User: The target is a beta-lactamase domain protein from Pseudanabaena.

Target sequence: MQRLILHPEGNILVDSPRFNAPLVKQLEAMGGIRYLYLTHRDDVADHEKFHDHFGCDRILHQDDIGSSTKNIEMQLTGTDPIAIAEDLLIIPVAGHTKGHTVLLYGQKYLFSGDHLAWSNRLNRLIAFENACWYSWEELGRSMQKLATYSFEWVLPGHGRRYYADRETMNLAMKECLKSWE

Starting minibinder: SLYDKFKEFFNAAPESALIVIDPENDKIYYAYDEEKMKKLIKSIDFDLEEAREILYEIFKENLGDDLSEEQIEADFEEFMEFFEELADEVYN

Here is the predicted structure of the unmutated complex.
Amino acid sequence: MQRLILHPEGNILVDSPRFNAPLVKQLEAMGGIRYLYLTHRDDVADHEKFHDHFGCDRILHQDDIGSSTKNIEMQLTGTDPIAIAEDLLIIPVAGHTKGHTVLLYGQKYLFSGDHLAWSNRLNRLIAFENACWYSWEELGRSMQKLATYSFEWVLPGHGRRYYADRETMNLAMKECLKSWE
Amino acid sequence: SLYDKFKEFFNAAPESALIVIDPENDKIYYAYDEEKMKKLIKSIDFDLEEAREILYEIFKENLGDDLSEEQIEADFEEFMEFFEELADEVYN
Repeated sequence: MQRLILHPEGNILVDSPRFNAPLVKQLEAMGGIRYLYLTHRDDVADHEKFHDHFGCDRILHQDDIGSSTKNIEMQLTGTDPIAIAEDLLIIPVAGHTKGHTVLLYGQKYLFSGDHLAWSNRLNRLIAFENACWYSWEELGRSMQKLATYSFEWVLPGHGRRYYADRETMNLAMKECLKSWE
Repeated sequence: SLYDKFKEFFNAAPESALIVIDPENDKIYYAYDEEKMKKLIKSIDFDLEEAREILYEIFKENLGDDLSEEQIEADFEEFMEFFEELADEVYN
């Protein structure tokens, strides 16, 4: 299921599914979308159709731009965090792909794409080593970087969402980092 | 068949359902075609263990090539949570 972020300055759809009439009706009923935020190259699907229908700005890091995404409106660069609003921070986390980013809303809601998720089986936060296409070592450095931020929700593209207070989340992130020891 | 009814539900859910994050009201919820999805569930005679088993088999049959087993299991648990919440609304 896709994640829709309600925001006063316009709604954000996180990653692109197939363009289909039931989904489009739901998005219209919620006020449309201003941004189509693409966490990485593997979840771009029908991004052009969403852009054509909603007039939304598409966001993707330049290191994940391909032939189908070369004309998107907001091509992010570098490794430093990028603020797209006062409460919306995009953090580059190279690892799963070279241009993978996450979105942090209000230092509370982390939209993690394929970078980080909760595993009920393992009862911990994990990264997907067998689906890490670019660099597992770089993913670990990105995870260390991410652990310096504050959040209470992990909302992945694949995997379980996870809620914890900030202290508990900090401990959960430290446990996750043991995967690179 | 029971499988065919669950497959119809499976095909309807992922394409039309959203997880909505509403930070201003501190809410996370599902947005979906309530009438359609509840109608599909009402048409199926099942227990929860039977539903989980059949839906897991359907889920595995529709896997993308770029997903690990952990990603697949995690996506299934999210889908099953949605199904269970909806089923509870139908029968309670």

All structures and binding outcomes here are computed estimates, and none has been measured.

What does p.Asp75Leu do in the binder?

Model: Predicted binding is about the same, so the starting design remains the parent. In the binder's fourth helix, Asp75 hydrogen-bonds to target His158 and the backbone of target Gly159. Leucine gives up both bonds but still rests against His158, suggesting that those bonds are dispensable.

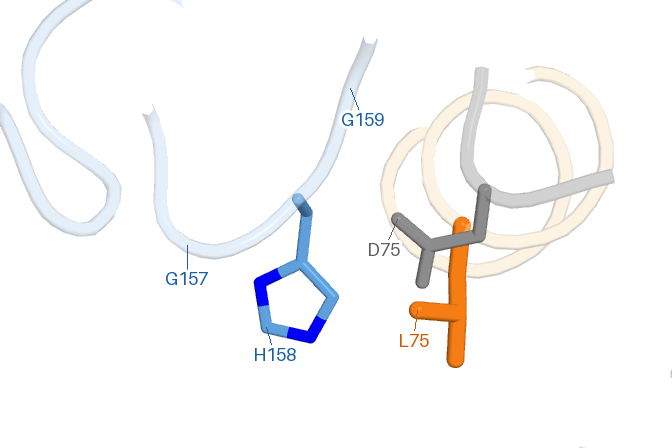
The p.Asp75Leu edit, with the old side chain gray, the new one orange, and target Gly157, His158 and Gly159 blue. These views use one predicted model apiece and draw its polar contacts as dashes; the text goes by what most predictions agree on, which may be fewer bonds.

User: What about p.Ala17Val?

Model: This variant is predicted to bind far more tightly and becomes the parent. Both side chains touch target Met1 from the loop before the binder's first strand. Binder Leu18 now reaches target Leu4, while binder Glu78 trades a salt bridge with target Arg3 for one with Arg160. The larger, branched valine may fit Met1 better and steady the adjoining strand.

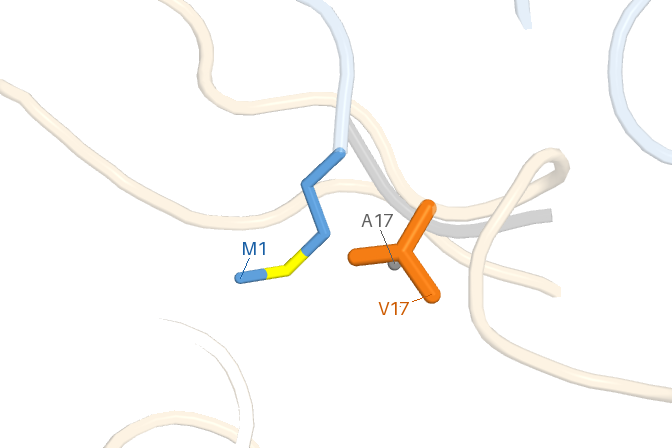
The p.Ala17Val edit beside target Met1.

User: How does p.Ala31Lys fare?

Model: It is expected to be a far weaker binder and is dropped. Ala31, in the binder's second strand, only grazes target Gln26. Lysine meets target Met30, and the pose shifts, separating binder Leu18, Tyr30 and Leu67 from target Leu27, Met1 and His158, respectively. A long, charged side chain seems hard to accommodate beside this target helix.

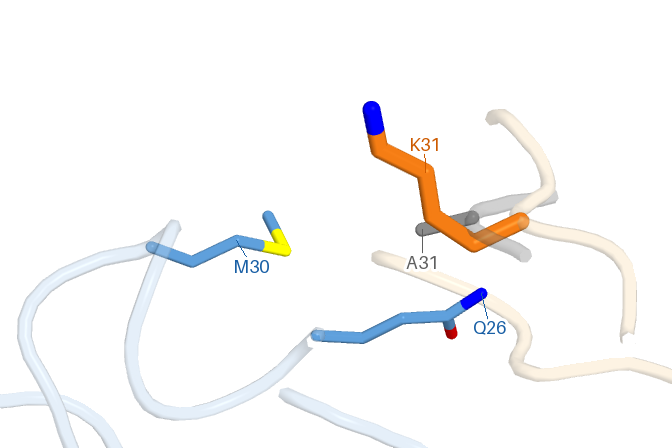
The p.Ala31Lys edit with target Gln26 and Met30.

User: And p.Glu70Met?

Model: It is about as likely to bind as the parent, by the model, and is not kept. Glu70, in the binder's fourth helix, hydrogen-bonds to target Ser119, forms a salt bridge with Arg121 and touches Ile126 and Phe128. Methionine retains only Phe128, so the polar contacts appear replaceable.

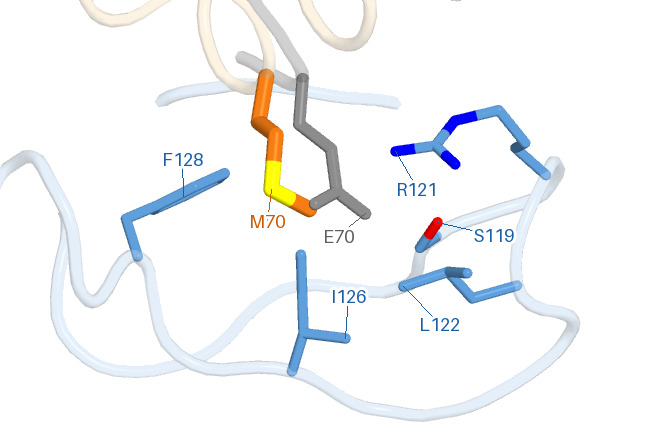
The p.Glu70Met edit with target Ser119, Arg121, Ile126 and Phe128.

User: What happens with p.Glu70Ile?

Model: Predicted binding again hardly changes, and the parent stays. Isoleucine merely brushes target Ser119, Arg121, Leu122 and Ile126, losing even the Phe128 contact. Binder position 70 therefore seems to contribute little, perhaps because water competes for the glutamate's interactions.

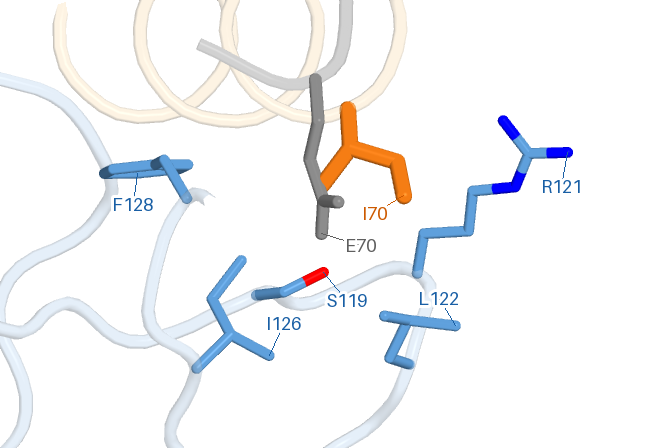
The p.Glu70Ile edit with target Ser119, Arg121, Leu122 and Ile126.

User: How about p.Ser16Trp + p.Ile21Ala + p.Asp66Met + p.Glu78Asp?

Model: The variant is expected to bind about as well as the parent, which stays. In the binder's first strand, Ala21 loses isoleucine's contacts with target Arg3, Tyr109 and Leu155, but keeps Phe111 and the backbone hydrogen bonds to Leu4 and Leu6. Binder Asp78 holds the salt bridge to target Arg160 but loses Arg161. Binder position 16 still touches target Pro22, and 66 still skims target Trp133. Intact strand pairing may explain the tolerance, though the edits could also offset one another.

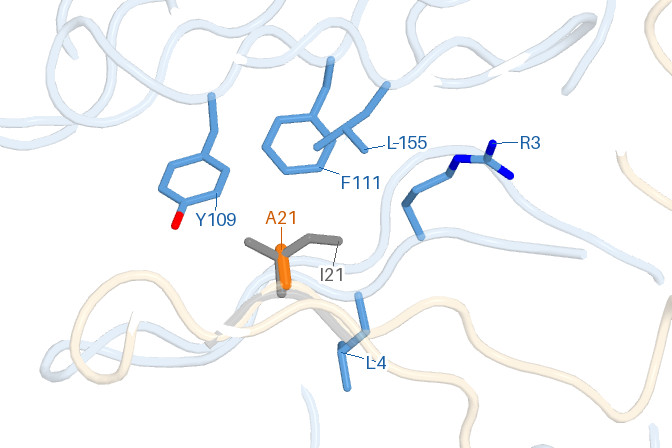
The p.Ile21Ala edit with target Arg3, Leu4, Tyr109, Phe111 and Leu155.

User: What does p.Glu15Val + p.Ile19Glu give?

Model: It is predicted to bind far more weakly and is set aside. In the binder's first helix, Val15 loses glutamate's salt bridge to target Arg18 and sits against Asn20 and Pro22. In the first strand, binder Glu19 keeps its backbone pairing and gains salt bridges to target Arg3 and Arg161, but loses isoleucine's contact with Met1. Partly burying a charge may cost more than those bridges repay, although neither edit is isolated.

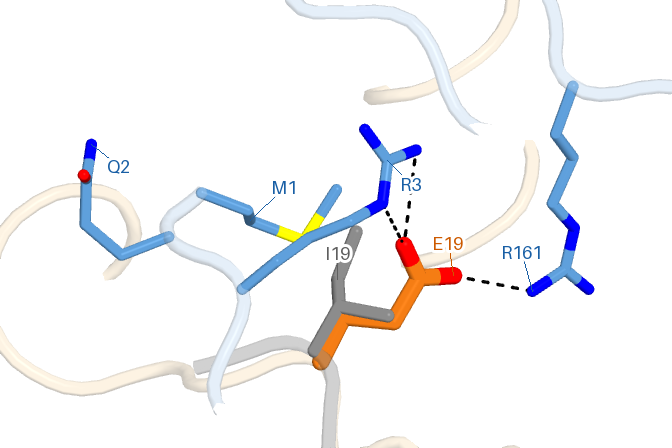
The p.Ile19Glu edit with target Met1, Gln2, Arg3 and Arg161.

User: And p.Glu15Asn + p.Ile19Asp + p.Asp75Leu + p.Glu77Asp?

Model: This variant is far less likely to bind, by the model, and is discarded. Its placement is too uncertain to describe new contacts. In the parent, binder Glu15 engages target Arg18, Ile19 pairs with target Gln2 and Leu4, Asp75 meets target His158, and Glu77 meets target Arg160. Since p.Asp75Leu alone makes little difference, suspicion falls on the others. Aspartate, charged and poorly suited to strands, is a plausible problem at position 19.

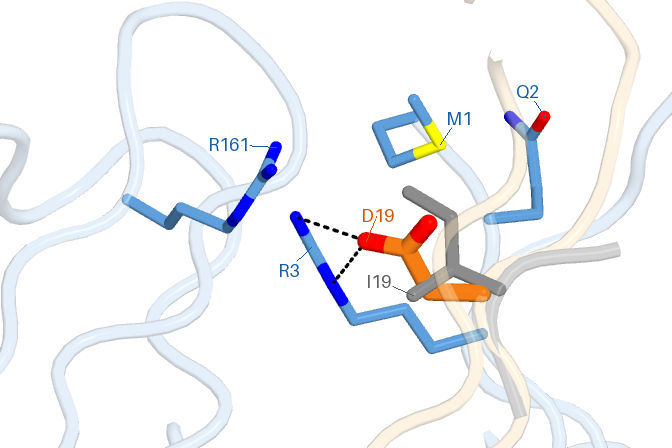
The p.Ile19Asp edit with target Met1, Gln2, Arg3 and Arg161.

User: What about p.Gln71Met + p.Asp75Tyr?

Model: It is expected to be a stronger binder and becomes the parent. In the binder's fourth helix, Met71 keeps glutamine's contacts with target Phe128 and His158 and adds Ala131. Binder Tyr75 still touches and hydrogen-bonds to target His158, but loses aspartate's bond to Gly159. More nonpolar surface probably suits the rings of this patch, though the credit belongs to the pair.

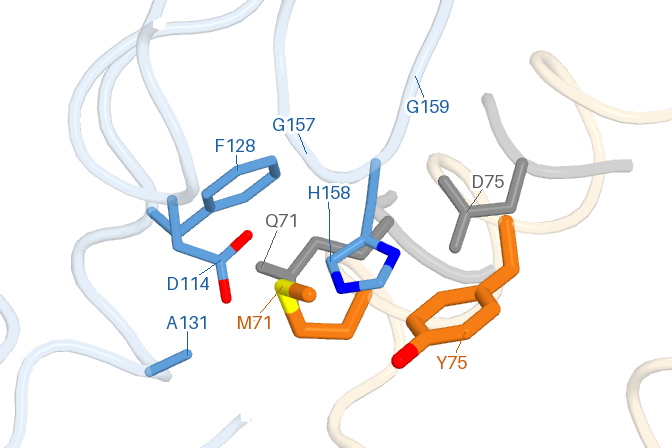
The p.Gln71Met + p.Asp75Tyr edits with target Phe128, Ala131, His158 and Gly159.

User: How does p.Tyr30Phe + p.Ala31Tyr + p.Glu70Asp + p.Glu84Gln compare?

Model: It is predicted to bind more weakly, so the parent stays. Binder Phe30 keeps target Met1 but loses Arg161, while binder Tyr31 presses against target Gln26 and Met30, which alanine hardly reaches. Binder Asp70 exchanges target Asn130 for a salt bridge to Arg121, and binder Gln84 loses the bridge to target Arg160. Crowding at position 31 would fit the lysine result, but the lost arginine contacts could matter too.

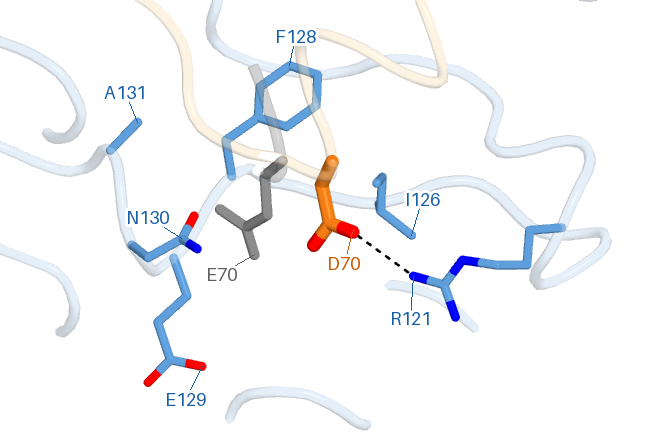
The p.Glu70Asp edit with target Arg121, Phe128 and Asn130.

User: What happens with p.Pro14Gln + p.Lys27Glu + p.Ile28Val + p.Glu77Asp?

Model: The variant is more likely to bind, by the model, and all four edits are carried forward. Binder Asp77 loses glutamate's salt bridge to target Arg160 but stays against it and gains a hydrogen bond to the backbone of target Asn120. In the second strand, binder Val28 keeps target Trp153 and Arg161 while releasing Tyr109, which binder Glu27 now brushes. Binder Gln14, like proline, scarcely reaches target Met1. The new hydrogen bond may help, but no edit can be singled out.

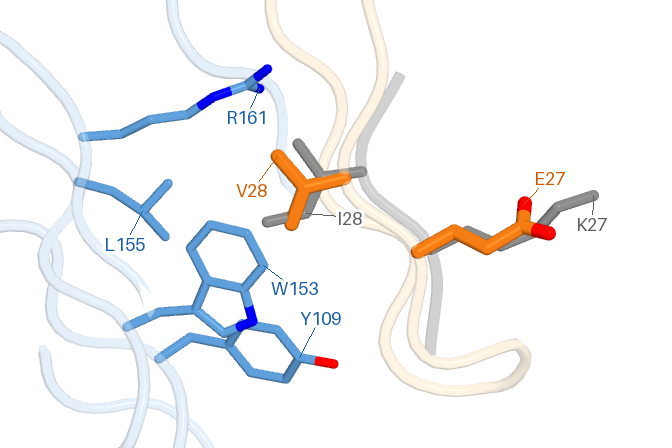
The p.Lys27Glu + p.Ile28Val edits with target Tyr109, Trp153, Leu155 and Arg161.

User: And p.Glu81Arg?

Model: Predicted binding is essentially unchanged, and the parent stays. In the binder's fourth helix, Glu81 forms a salt bridge with target Arg160. Arginine instead puts positive charge near target Arg160 and Arg161 while lying against the latter. That contact, or screening by water, may offset the repulsion.

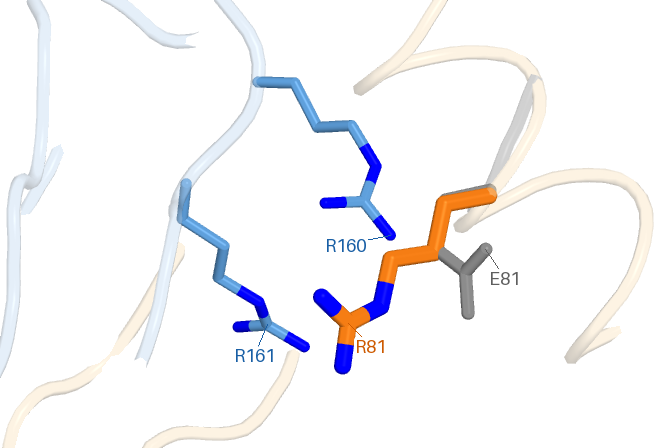
The p.Glu81Arg edit beside target Arg160 and Arg161.

User: What does p.Gln14Ile + p.Ile19Lys + p.Lys36Trp + p.Ser68Thr do?

Model: It is expected to be a weaker binder and is dropped. Binder Lys19 preserves the strand pairing and adds a hydrogen bond to the backbone of target Met1, but brings positive charge beside target Arg3. Binder Thr68 meets target Asn130, Ala131 and Trp133 more fully than serine does, while binder positions 14 and 36 still make little or no contact. Charge at position 19 is again a suspect, though never tested alone.

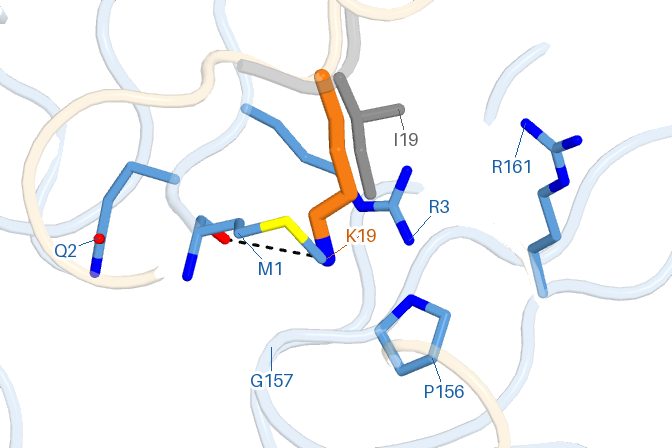
The p.Ile19Lys edit with target Met1, Gln2, Arg3 and Arg161.

User: How about p.Ser16Gly + p.Asp77His?

Model: This variant is less likely to bind, by the model, so the parent stays. Binder Ser16 rests against target Pro22 and Leu23, whereas glycine only skims Pro22 and Gln26 and may loosen the binder's first helix. Binder His77 still touches target Asn120 but loses the hydrogen bond to it and the contact with Arg160. Either edit could be responsible.

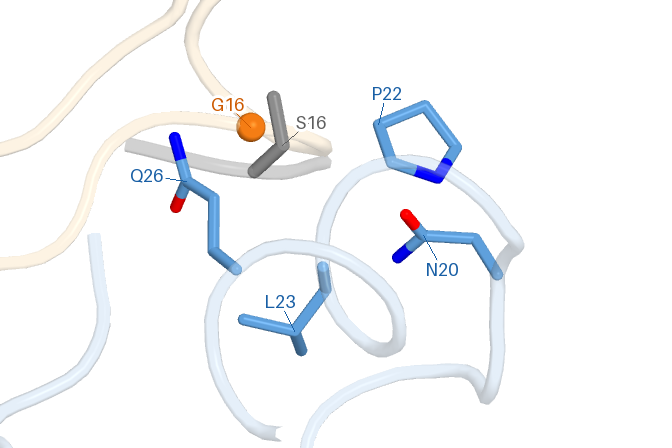
The p.Ser16Gly edit with target Asn20, Pro22, Leu23 and Gln26.

User: What about p.Glu15Asn + p.Glu27Lys?

Model: It is predicted to bind about as tightly as the parent and is not kept. Binder Asn15 retains the backbone hydrogen bond to target Asn20 but loses close contact with Pro22. Restoring binder Lys27 removes only a glancing contact with target Tyr109. Neither glutamate looks essential, which adds to the suspicion of p.Ile19Asp in the earlier variant containing p.Glu15Asn.

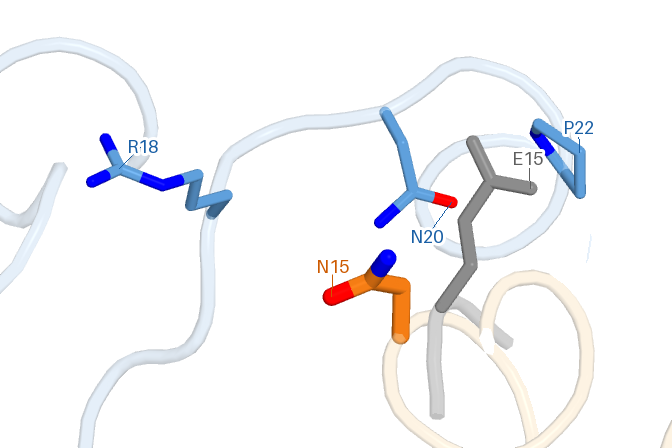
The p.Glu15Asn edit with target Arg18, Asn20 and Pro22.

User: And p.Leu18Val + p.Glu81Arg?

Model: Expected binding is about level with the parent, which stays. In the binder's first strand, Val18 keeps target Leu4 but loses leucine's contacts with Gln2, Leu23 and Gln26. Binder Arg81 again replaces a salt bridge with like charge near target Arg160 and Arg161. New contacts from binder Tyr30, Ala31 and Tyr32 to target Met1, Met30 and Gln26, respectively, may compensate.

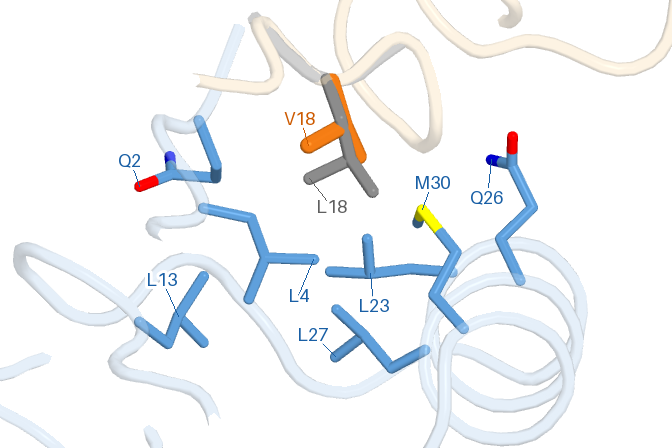
The p.Leu18Val edit with target Gln2, Leu4, Leu23 and Gln26.

User: Which design is best overall?

Model: It carries p.Pro14Gln + p.Ala17Val + p.Lys27Glu + p.Ile28Val + p.Gln71Met + p.Asp75Tyr + p.Glu77Asp. It is predicted to bind far more tightly than the starting design, with a confidently modelled interface.

Final sequence: SLYDKFKEFFNAAQESVLIVIDPENDEVYYAYDEEKMKKLIKSIDFDLEEAREILYEIFKENLGDDLSEEMIEAYFDEFMEFFEELADEVYN

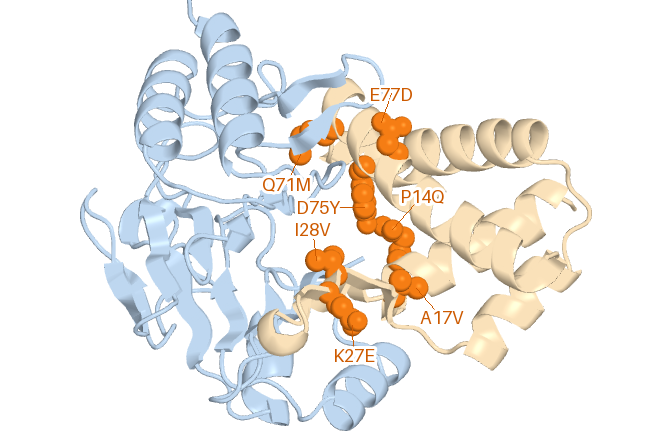
The whole final complex, with the target pale blue, the binder pale orange and side chains that differ from the start as orange spheres.

User: What does this target want from a binder?

Model: The predictions favor a nonpolar binder strand whose backbone pairs with target Gln2, Leu4 and Leu6. Valine at binder position 17, against target Met1, is the only improvement traced to a single edit. Isoleucine is favored at 19, beside target Arg3, while 18 and 21 accept smaller nonpolar residues in the combinations tried. Nearby, binder Val28 covers target Trp153.

On the binder's fourth helix, they favor Met71 with Tyr75 around target Phe128 and His158, and Asp77 near target Asn120, each adopted alongside other edits. Salt bridges from binder positions 70 and 81 appear optional.

The predictions argue against lysine, and possibly other bulky residues, at binder position 31. On evidence from combined edits only, they also disfavor either charge at 19, and glycine at 16 together with histidine at 77.